# Fitting an antibody to a mixed surface on a DUF2622 protein

The target, a DUF2622 domain-containing protein from Cupriavidus, presents a site where acidic and basic side chains lie among exposed hydrophobic ones. An antibody that covers it must replace the water around those charges with suitable partners while also fitting the nonpolar patches.

Target sequence: MQYLARITIHNGTYLEYEALHQRMHAIGFVRVIRAANGVRYSLPDATYVGERFEAVAAVQQLVANQAKQAAPMRGTPQVFVCDYNLAAWSGLPVAK

Starting antibody Fv: VH: EVKLEESGGGLVQPGGSMKLSCAASGFTFSSYTMDWVRQSPEKGLEWVAEIGSKNLDYAIHYAESVKGRFTVSRDDSKSSVYLQMNSLRAEDTGIYYCSGNQFQYWGQGTLVTVSA VL: QVVLTQSPGIMSASPGEKVTITCSASSSVLFVYWFQQKPGTSPKLWIYSTSNLASGVPARFRGSGSGTSYSLTISRMEAEDAATYYCQQDDDLPITFGGGTKLEIK

Predicted starting complex, target first:
Amino acid sequence: MQYLARITIHNGTYLEYEALHQRMHAIGFVRVIRAANGVRYSLPDATYVGERFEAVAAVQQLVANQAKQAAPMRGTPQVFVCDYNLAAWSGLPVAK
Amino acid sequence: EVKLEESGGGLVQPGGSMKLSCAASGFTFSSYTMDWVRQSPEKGLEWVAEIGSKNLDYAIHYAESVKGRFTVSRDDSKSSVYLQMNSLRAEDTGIYYCSGNQFQYWGQGTLVTVSA
Amino acid sequence: QVVLTQSPGIMSASPGEKVTITCSASSSVLFVYWFQQKPGTSPKLWIYSTSNLASGVPARFRGSGSGTSYSLTISRMEAEDAATYYCQQDDDLPITFGGGTKLEIK
């Protein structure tokens, strides 16, 4: 299934968010979404798309674990995960 | 319904090269992450490489033991994933499995023997 | 990297016996996955996310655990359960497997 994840690390630093991006990438989540014409767009801050076979509750736990490990000294991170079939967007920059 | 079929294994000398192929059918290949896993009596199951789907920007990861020597690739138009293996060593000997969708689908494996 | 240590390496069980196979992680992981492999065949996903049975897996199988300690349990051994069982984590790269537990029928 395809998942969207949105994460906020309260008062997170640049380095903590860089660690988050790397941890998310390792579990199959990227900050890029591809249009039907093949053009790649950068997702908003700390927004990811990924492909996992587990149900949404388990995927949310996996993502929350990555956020906690990226910034262990922060409070509980905000972690939203949903499955999706179709996506639409506007205002996203073309990814390099 | 899902089938993965590895090919390209065989005997090769240390320092040699070999390319493995895996042909997939019975699912939408372009939508799934694909992995290579090898198995030997000495090390058991060992993850080798992973290549993400098109939507994951074809994200690639390697085991440290093969980084710099092996290259994973895919061709979605042929529903195929490949493993180019260079600078082969005796410890690379094993059965190489192609696996898909987070290890839910497995091929039969192809034997790679690296021996002088 | 997360090292998974399985115990025992090999064991035998009679039909109807309870079987427990353990998987110990060198550092905490969120989930463990189990694979069954019979001689001459490829591994099969058996248990995912620690406790969920894969499709077609008999209800006598159970997965449990958290942190660094996980187990696969068969409530009543059947002859068809003779196989090698591997645990796996993919919480962190590299993806790692345990060394396997060979389960034989007596």
């Amino acid at each position: 299934m395809q998942y969207l994840a949105r994460i906020t690390i309260h008062n997170g630093t640049y380095l903590e968010y860089e660690a988050l991006h790397q941890r998310m990438h390792a579990i199959g989540f990227v900050r890029v979404i591809r249009a039907a014409n093949g053009v790649r767009y950068s997702l908003p801050d700390a927004t990811y798309v990924g492909e996992r076979f587990e149900a949404v509750a388990a995927v949310q736990q996996l993502v929350a674990n990555q956020a906690k490990q990226a910034a262990p000294m922060r409070g509980t991170p905000q972690v939203f995960v949903c499955d999706y079939n179709l996506a639409a967007w506007s205002g996203l920059p073309v990814a390099k | 319904e899902v089938k993965l079929e590895e090919s390209g294994g065989g005997l090769v000398q240390p320092g040699g090269s070999m390319k493995l192929s895996c042909a997939a059918s019975g699912f939408t290949f372009s939508s799934y992450t694909m992995d290579w896993v090898r198995q030997s009596p000495e090390k058991g199951l060992e993850w080798v490489a992973e290549i993400g789907s098109k939507n994951l920007d074809y994200a690639i990861h390697y085991a440290e033991s093969v980084k710099g020597r092996f290259t994973v690739s895919r061709d979605d138009s042929k529903s195929s994933v490949y493993l180019q293996m260079n600078s082969l060593r005796a410890e690379d000997t094993g059965i190489y499995y192609c696996s898909g969708n987070q290890f839910q689908y497995w091929g039969q494996g192809t034997l790679v023997t690296v021996s002088a | 990297q997360v090292v998974l240590t399985q115990s025992p390496g090999i064991m035998s069980a009679s039909p109807g016996e309870k079987v427990t196979i353990t998987c110990s992680a060198s550092s905490s992981v969120l989930f463990v996955y189990w694979f069954q492999q019979k001689p001459g065949t490829s591994p099969k996903l058996w248990i995912y996310s620690t406790s969920n049975l894969a499709s077609g897996v008999p209800a006598r199988f159970r997965g449990s655990g958290s942190g660094t300690s996980y187990s696969l349990t068969i409530s009543r051994m059947e002859a068809e359960d003779a196989a090698t069982y591997y645990c796996q984590q993919d919480d962190d790269l590299p993806i790692t497997f345990g060394g396997g537990t060979k389960l034989e029928i007596k």

Residues are numbered sequentially along each chain, without an antibody numbering scheme. All structures and binding changes come from computer predictions of each variant's interface, not from measurement.

In the starting model, the heavy-chain CDR-H2 loop meets the target's strands around R34, R40 and E51. CDR-H3 lies against the target's R52, F53 and E54, and the light chain covers a helix bearing A58, Q61, L62 and N65. Each step modifies the parent sequence, meaning the best design so far.

## Step 1: heavy-chain S53N

Heavy-chain S53N is predicted to impair binding. The serine hydrogen-bonds to the target's E51, whereas asparagine finds no lasting partner, and neighboring heavy-chain L56 loses its packing on the target's G50 and E51. A short hydroxyl probably fits here better than a longer amide. The parent keeps S53.

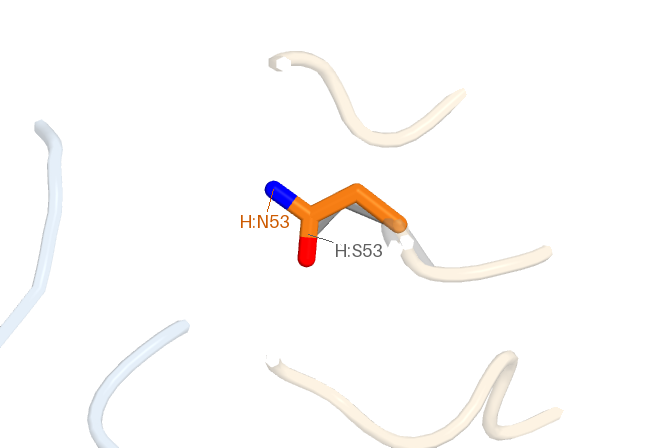
Heavy-chain S53N, with the old binder laid onto the new pose, the old side chain gray and the new one orange; target residues, blue in close-ups, are too distant to appear. These views use one predicted model apiece and draw its polar contacts as dashes; the text counts only contacts that most of the models share.

## Step 2: heavy-chain Q102N and Q104L, light-chain D90S

Together, heavy-chain Q102N and Q104L and light-chain D90S are expected to reduce affinity sharply. In the parent, Q102 hydrogen-bonds to the target's E54 and the backbone of F53, Q104 rests on F53, and D90 forms a salt bridge with R52. Shortening the first amide and removing the acid could weaken this cluster, but the variant cannot be placed reliably, so the cause is uncertain. None is kept.

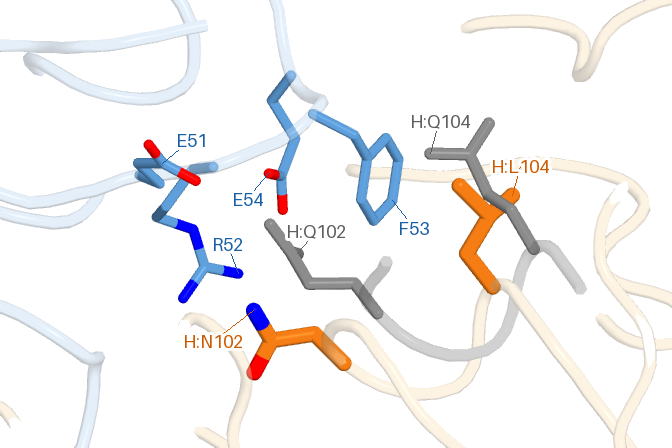
Heavy-chain Q102N and Q104L beside the target's E51, R52, F53 and E54.

## Step 3: heavy-chain N101L, light-chain L30V and Y48V

Combining heavy-chain N101L with light-chain L30V and Y48V is predicted to impair binding. V30 still meets the target's Q61 and N65 but no longer reaches L62. V48 stays against the target's F53, while L101 loses the asparagine's faint contact with it. Heavy-chain S53 also loses its bond to the target's E51. Several small losses may add up, and the parent stands.

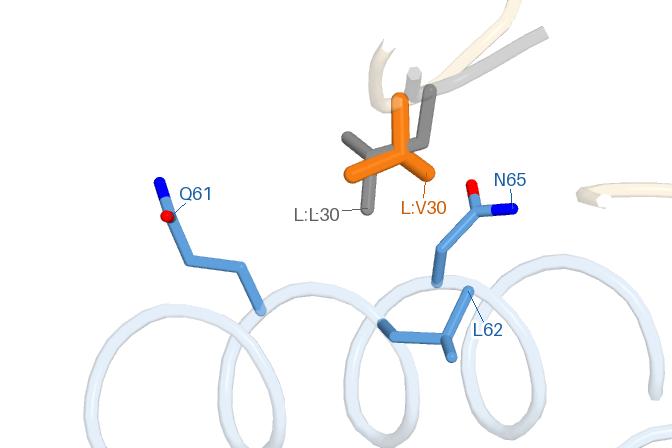
Light-chain L30V with the target's Q61, L62 and N65.

## Step 4: heavy-chain L56R and N101A

With heavy-chain L56R and N101A, the design is expected to enhance affinity substantially. Leucine lay against the target's G28, G50 and E51 without offering the glutamate a polar partner. Arginine still packs on G28 and E51, and adds a salt bridge to E51 and a hydrogen bond to its backbone, despite approaching the target's positive R52. Heavy-chain T33 now bonds to E51 too.

A101, like the asparagine before it, only grazes the target's F53. Arginine is thus the likelier source of the gain, though this step does not separate the two. Both enter the parent sequence.

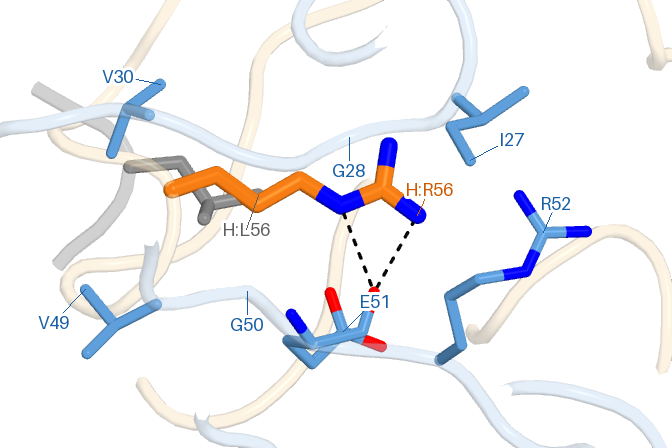
Heavy-chain L56R among target residues including G28, G50, E51 and R52.

## Step 5: heavy-chain R56H

A large reduction in affinity is expected from heavy-chain R56H. Histidine packs on the target's V30, G50 and E51 and preserves the bond to the E51 backbone, but the salt bridge disappears, as do the bonds from heavy-chain T33 and S53 to E51. Being shorter and mostly neutral, histidine apparently cannot sustain this network. R56 stays.

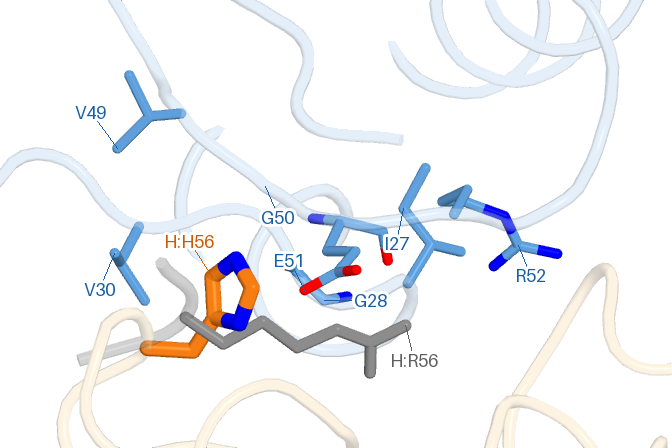
Heavy-chain R56H near the target's G28, V30, G50 and E51.

## Step 6: heavy-chain Q102M, light-chain A54V and L93R

Heavy-chain Q102M with light-chain A54V and L93R is predicted to impair binding severely. Methionine lacks the amide through which Q102 bonds to the target's F53 and E54, and arginine puts a charge where L93 rested on the target's A26. A54 had no persistent target contact. No trustworthy pose emerges to distinguish these effects, and all three are dropped.

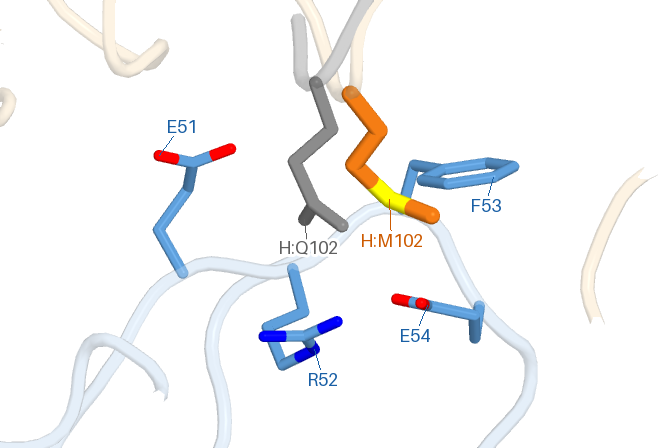
Heavy-chain Q102M, laid onto the earlier design's pose, with the target's E51 through E54.

## Step 7: light-chain L93R

On its own, light-chain L93R is expected to reduce affinity greatly. Arginine still packs on the target's A26 and even bonds to its backbone, but it gains no salt bridge. Elsewhere, heavy-chain T33 loses its bonds to the target's E51. One new hydrogen bond may not repay the cost of confining a charge beside an alanine. This replacement could explain much of the previous step's result, and L93 is retained.

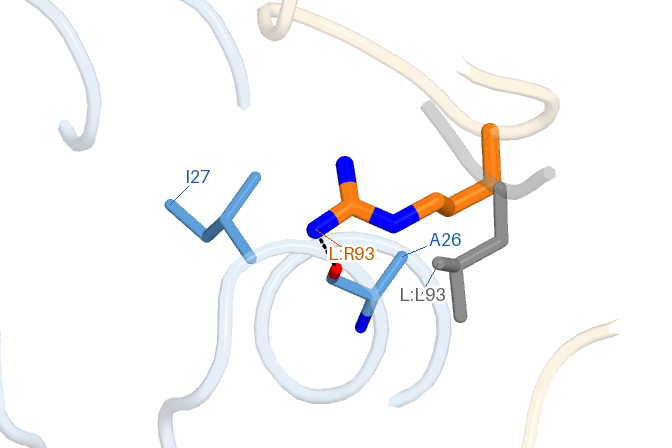
Light-chain L93R next to the target's A26 and I27.

## Step 8: heavy-chain R56L and Q104A

The pair of heavy-chain replacements R56L and Q104A is predicted to impair binding strongly. Leucine cannot form the salt bridge to the target's E51, and alanine removes most of a side chain that covered the target's F53. Either could matter, but the modelled complex is too uncertain to tell. The parent is unchanged.

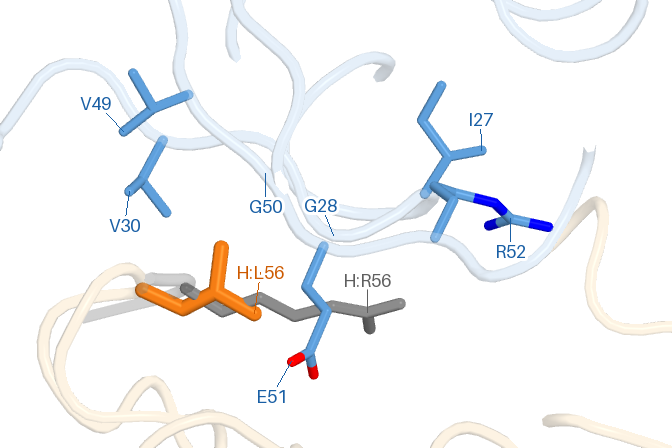
Heavy-chain R56L with target residues including G28, G50 and E51.

## Step 9: heavy-chain N55L

Heavy-chain N55L is predicted to improve binding. Asparagine packed on the target's Q2 and hydrogen-bonded to Y84. Leucine gives up that bond but spreads across Q2, V49, G50 and E51, while heavy-chain D57 gains contact with the target's V30. Broader coverage of the strand surface seems to be worth more than the lost polar contact. L55 joins the parent sequence.

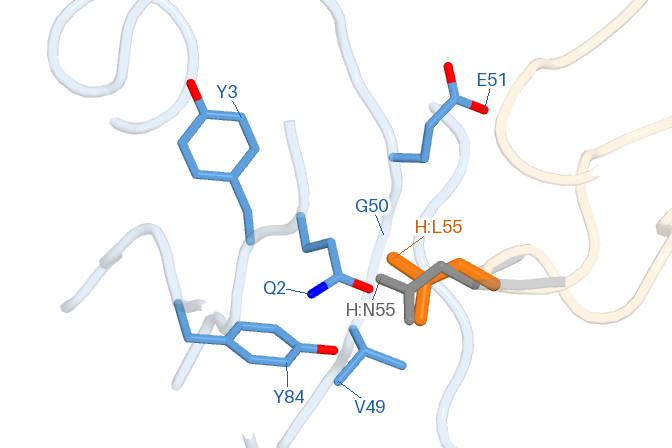
Heavy-chain N55L with the target's Q2, V49, G50, E51 and Y84.

## Step 10: heavy-chain L55N and R56L, light-chain F31D

Affinity is expected to fall steeply with heavy-chain L55N and R56L plus light-chain F31D. The first two restore the starting residues, removing the side chains that packed on the target's V49 and paired with E51. The third puts an acid where phenylalanine covered the target's A58, Q61 and L62. These are plausible costs, although there is no dependable pose to confirm them. None carries forward.

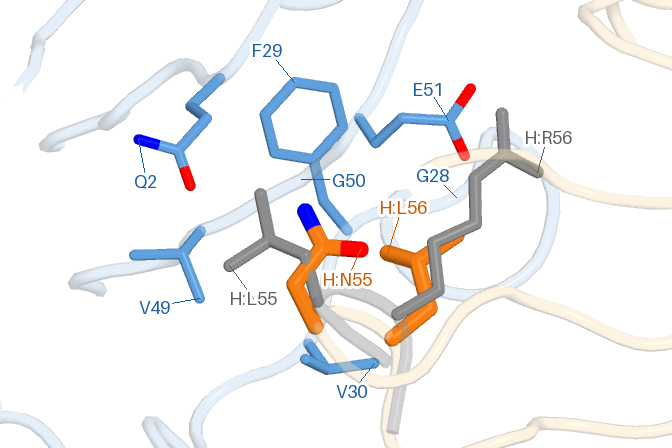
Heavy-chain L55N and R56L, laid onto the earlier design's pose, near the target's Q2, G28, V49 and E51.

## Step 11: light-chain F31I and Y48W

Light-chain F31I and Y48W together are predicted to impair binding markedly. Isoleucine holds on to the target's L62 but loses A58 and Q61. Tryptophan keeps the tyrosine's contact with the target's F53 and extends to E54. Lost helix coverage or a bulky ring beside that glutamate could be responsible, and the contacts do not settle which. The parent keeps F31 and Y48.

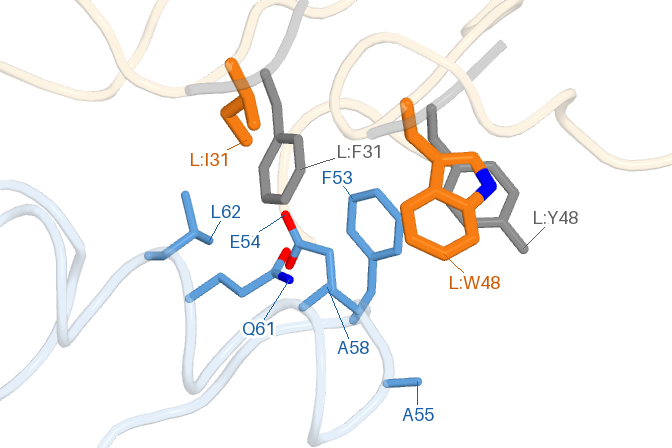
Light-chain F31I and Y48W with the target's F53, E54, A58, Q61 and L62.

## Step 12: heavy-chain S31E

Heavy-chain S31E is expected to leave affinity essentially unchanged. Serine and glutamate both make only marginal contact with the target's E51, so the added charge probably remains in water at the interface's rim. The replacement is not adopted at this step.

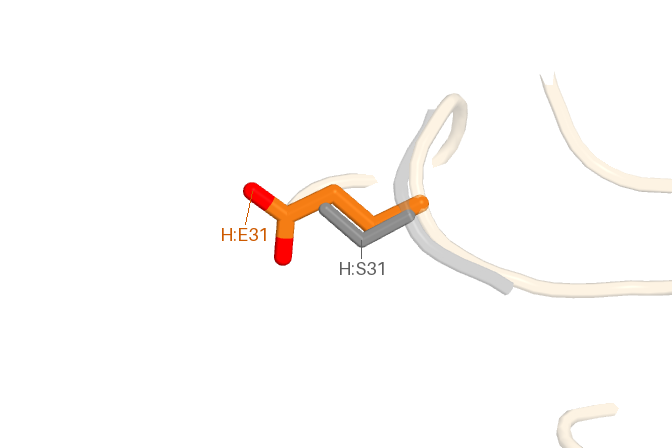
Heavy-chain S31E, with no target residue near enough to be drawn.

## Step 13: heavy-chain S31E and L55T, light-chain D91F

Heavy-chain S31E and L55T, joined by light-chain D91F, are expected to enhance affinity. Threonine gives up the target's V49 but still packs on Q2, G50 and E51, and adds a hydrogen bond to Q2. F91 trades the aspartate's bond to the target's N65 for packing along L62, N65, Q66 and Q69, keeping a backbone hydrogen bond with Q66. Next door, light-chain D92 gains a salt bridge to the target's R23.

E31 remains peripheral and made no difference alone, so the gain probably comes from T55, F91 or both. All three pass into the parent sequence.

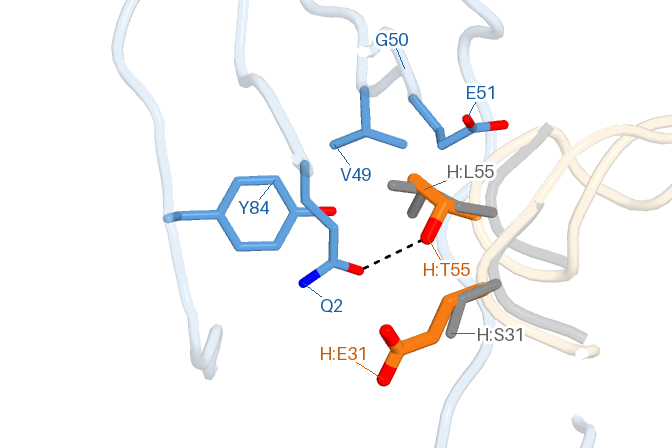
Heavy-chain L55T and S31E with the target's Q2, V49, G50, E51 and Y84.

## Step 14: heavy-chain R56N, light-chain S28N

The combination of heavy-chain R56N and light-chain S28N is predicted to impair binding. N56 bonds to the backbone of the target's G28 and touches E51, but arginine's salt bridge and backbone bond to E51 are gone, along with the bond from heavy-chain S53. N28 loses only a glancing contact with the target's Q69, making the lost charge the likelier cause. Neither is kept.

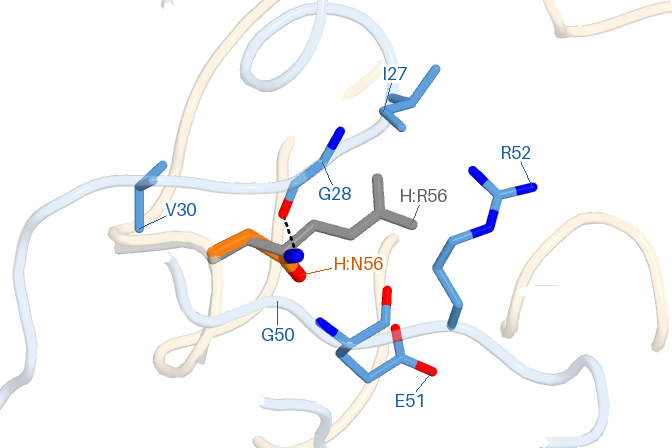
Heavy-chain R56N near the target's G28, G50, E51 and R52.

## Step 15: heavy-chain Y32K, light-chain F31V and S49D

Little change in affinity is expected from heavy-chain Y32K with light-chain F31V and S49D. Old and new residues at positions 32 and 49 merely skim the target. V31 gives up the ring's packing on the target's A58, Q61 and L62, only brushing the last, while light-chain Y33 gains a bond to the target's R52. The F31 ring therefore seems dispensable in this setting, which cautions against blaming step 11 on its loss alone. The parent stays.

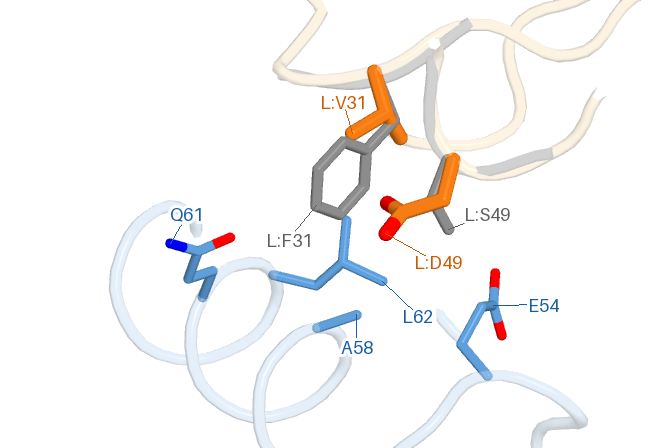
Light-chain F31V and S49D with the target's E54, A58, Q61 and L62.

## Step 16: heavy-chain Q102I, light-chain L30I and S49Q

Heavy-chain Q102I with light-chain L30I and S49Q is predicted to impair binding heavily. Isoleucine cannot reproduce the Q102 side chain's hydrogen bonding at the target's F53 and E54. The other replacements reshape a side chain that lay on the target's helix and enlarge a peripheral one. Without a credible pose, Q102I is only the leading suspect. All are discarded.

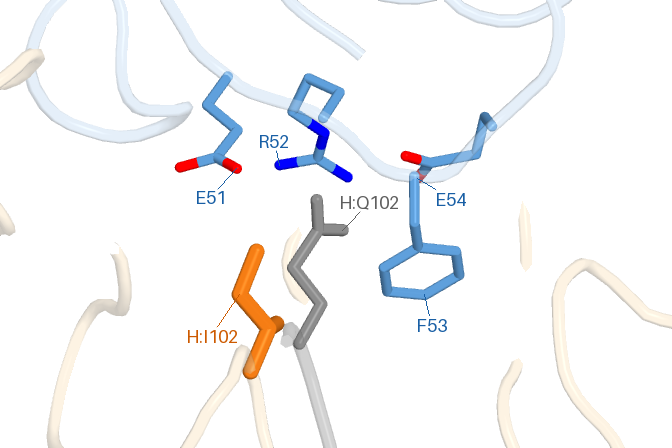
Heavy-chain Q102I beside the target's E51, R52, F53 and E54.

## Step 17: heavy-chain K54Q and R56N

Heavy-chain K54Q and R56N are expected to reduce affinity. Glutamine packs on the target's R34 just as lysine did. N56 again bonds to the target's G28 backbone and forgoes the E51 salt bridge, and heavy-chain S53 again loses its hold on E51. The resemblance to step 14 points to the shared R56N, and the parent is retained.

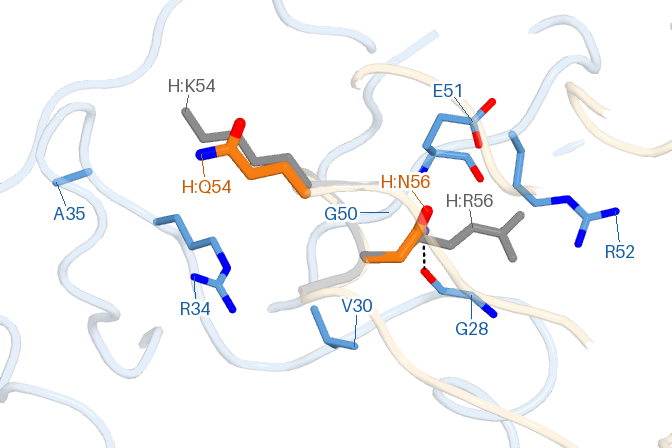
Heavy-chain R56N and K54Q with the target's G28, R34, E51 and R52.

## The resulting design

The best design comes from step 13 and carries heavy-chain S31E, N55T, L56R and N101A and light-chain D91F. It is predicted to bind far better than the starting antibody, with a confidently modelled interface.

Final sequence: VH: EVKLEESGGGLVQPGGSMKLSCAASGFTFSEYTMDWVRQSPEKGLEWVAEIGSKTRDYAIHYAESVKGRFTVSRDDSKSSVYLQMNSLRAEDTGIYYCSGAQFQYWGQGTLVTVSA VL: QVVLTQSPGIMSASPGEKVTITCSASSSVLFVYWFQQKPGTSPKLWIYSTSNLASGVPARFRGSGSGTSYSLTISRMEAEDAATYYCQQDFDLPITFGGGTKLEIK

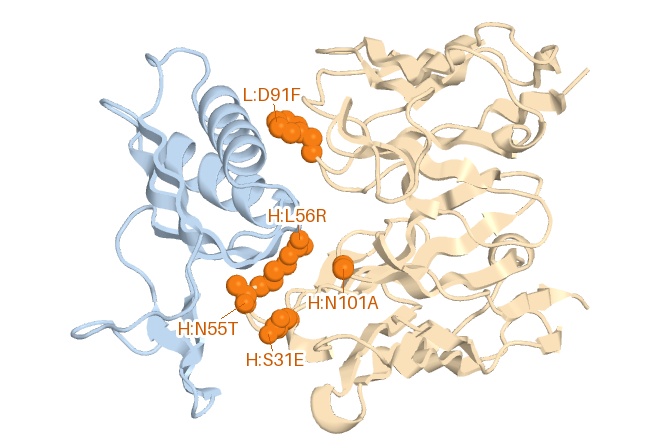
The final complex, with the target pale blue, the binder pale orange and side chains that differ from the start as orange spheres.

## What this target wants from a binder

The predictions favor surrounding the target's E51 with a long, positive side chain at heavy-chain 56 and small hydroxyl-bearing residues at heavy-chain 33 and 53. Histidine or asparagine at 56 and asparagine at 53 are best avoided. Heavy-chain 55 suits a residue that packs across the target's Q2, G50 and E51, as leucine and threonine do.

Around the target's R52, F53 and E54, the favored designs keep glutamines at heavy-chain 102 and 104, tyrosines at light-chain 33 and 48, and aspartate at light-chain 90. Every variant lacking Q102 fares badly in the predictions, though each has other replacements too. Aspartates at heavy-chain 57 and light-chain 92 pair with further target arginines.

On the target's helices, the best model uses hydrophobic light-chain residues: L30 and F91 around L62 and N65, and L93 against A26, where arginine is disfavored. Peripheral positions such as heavy-chain 31 appear tolerant. Across the site, the predictions favor charges that meet an opposite partner and packing that leaves the E51 network intact.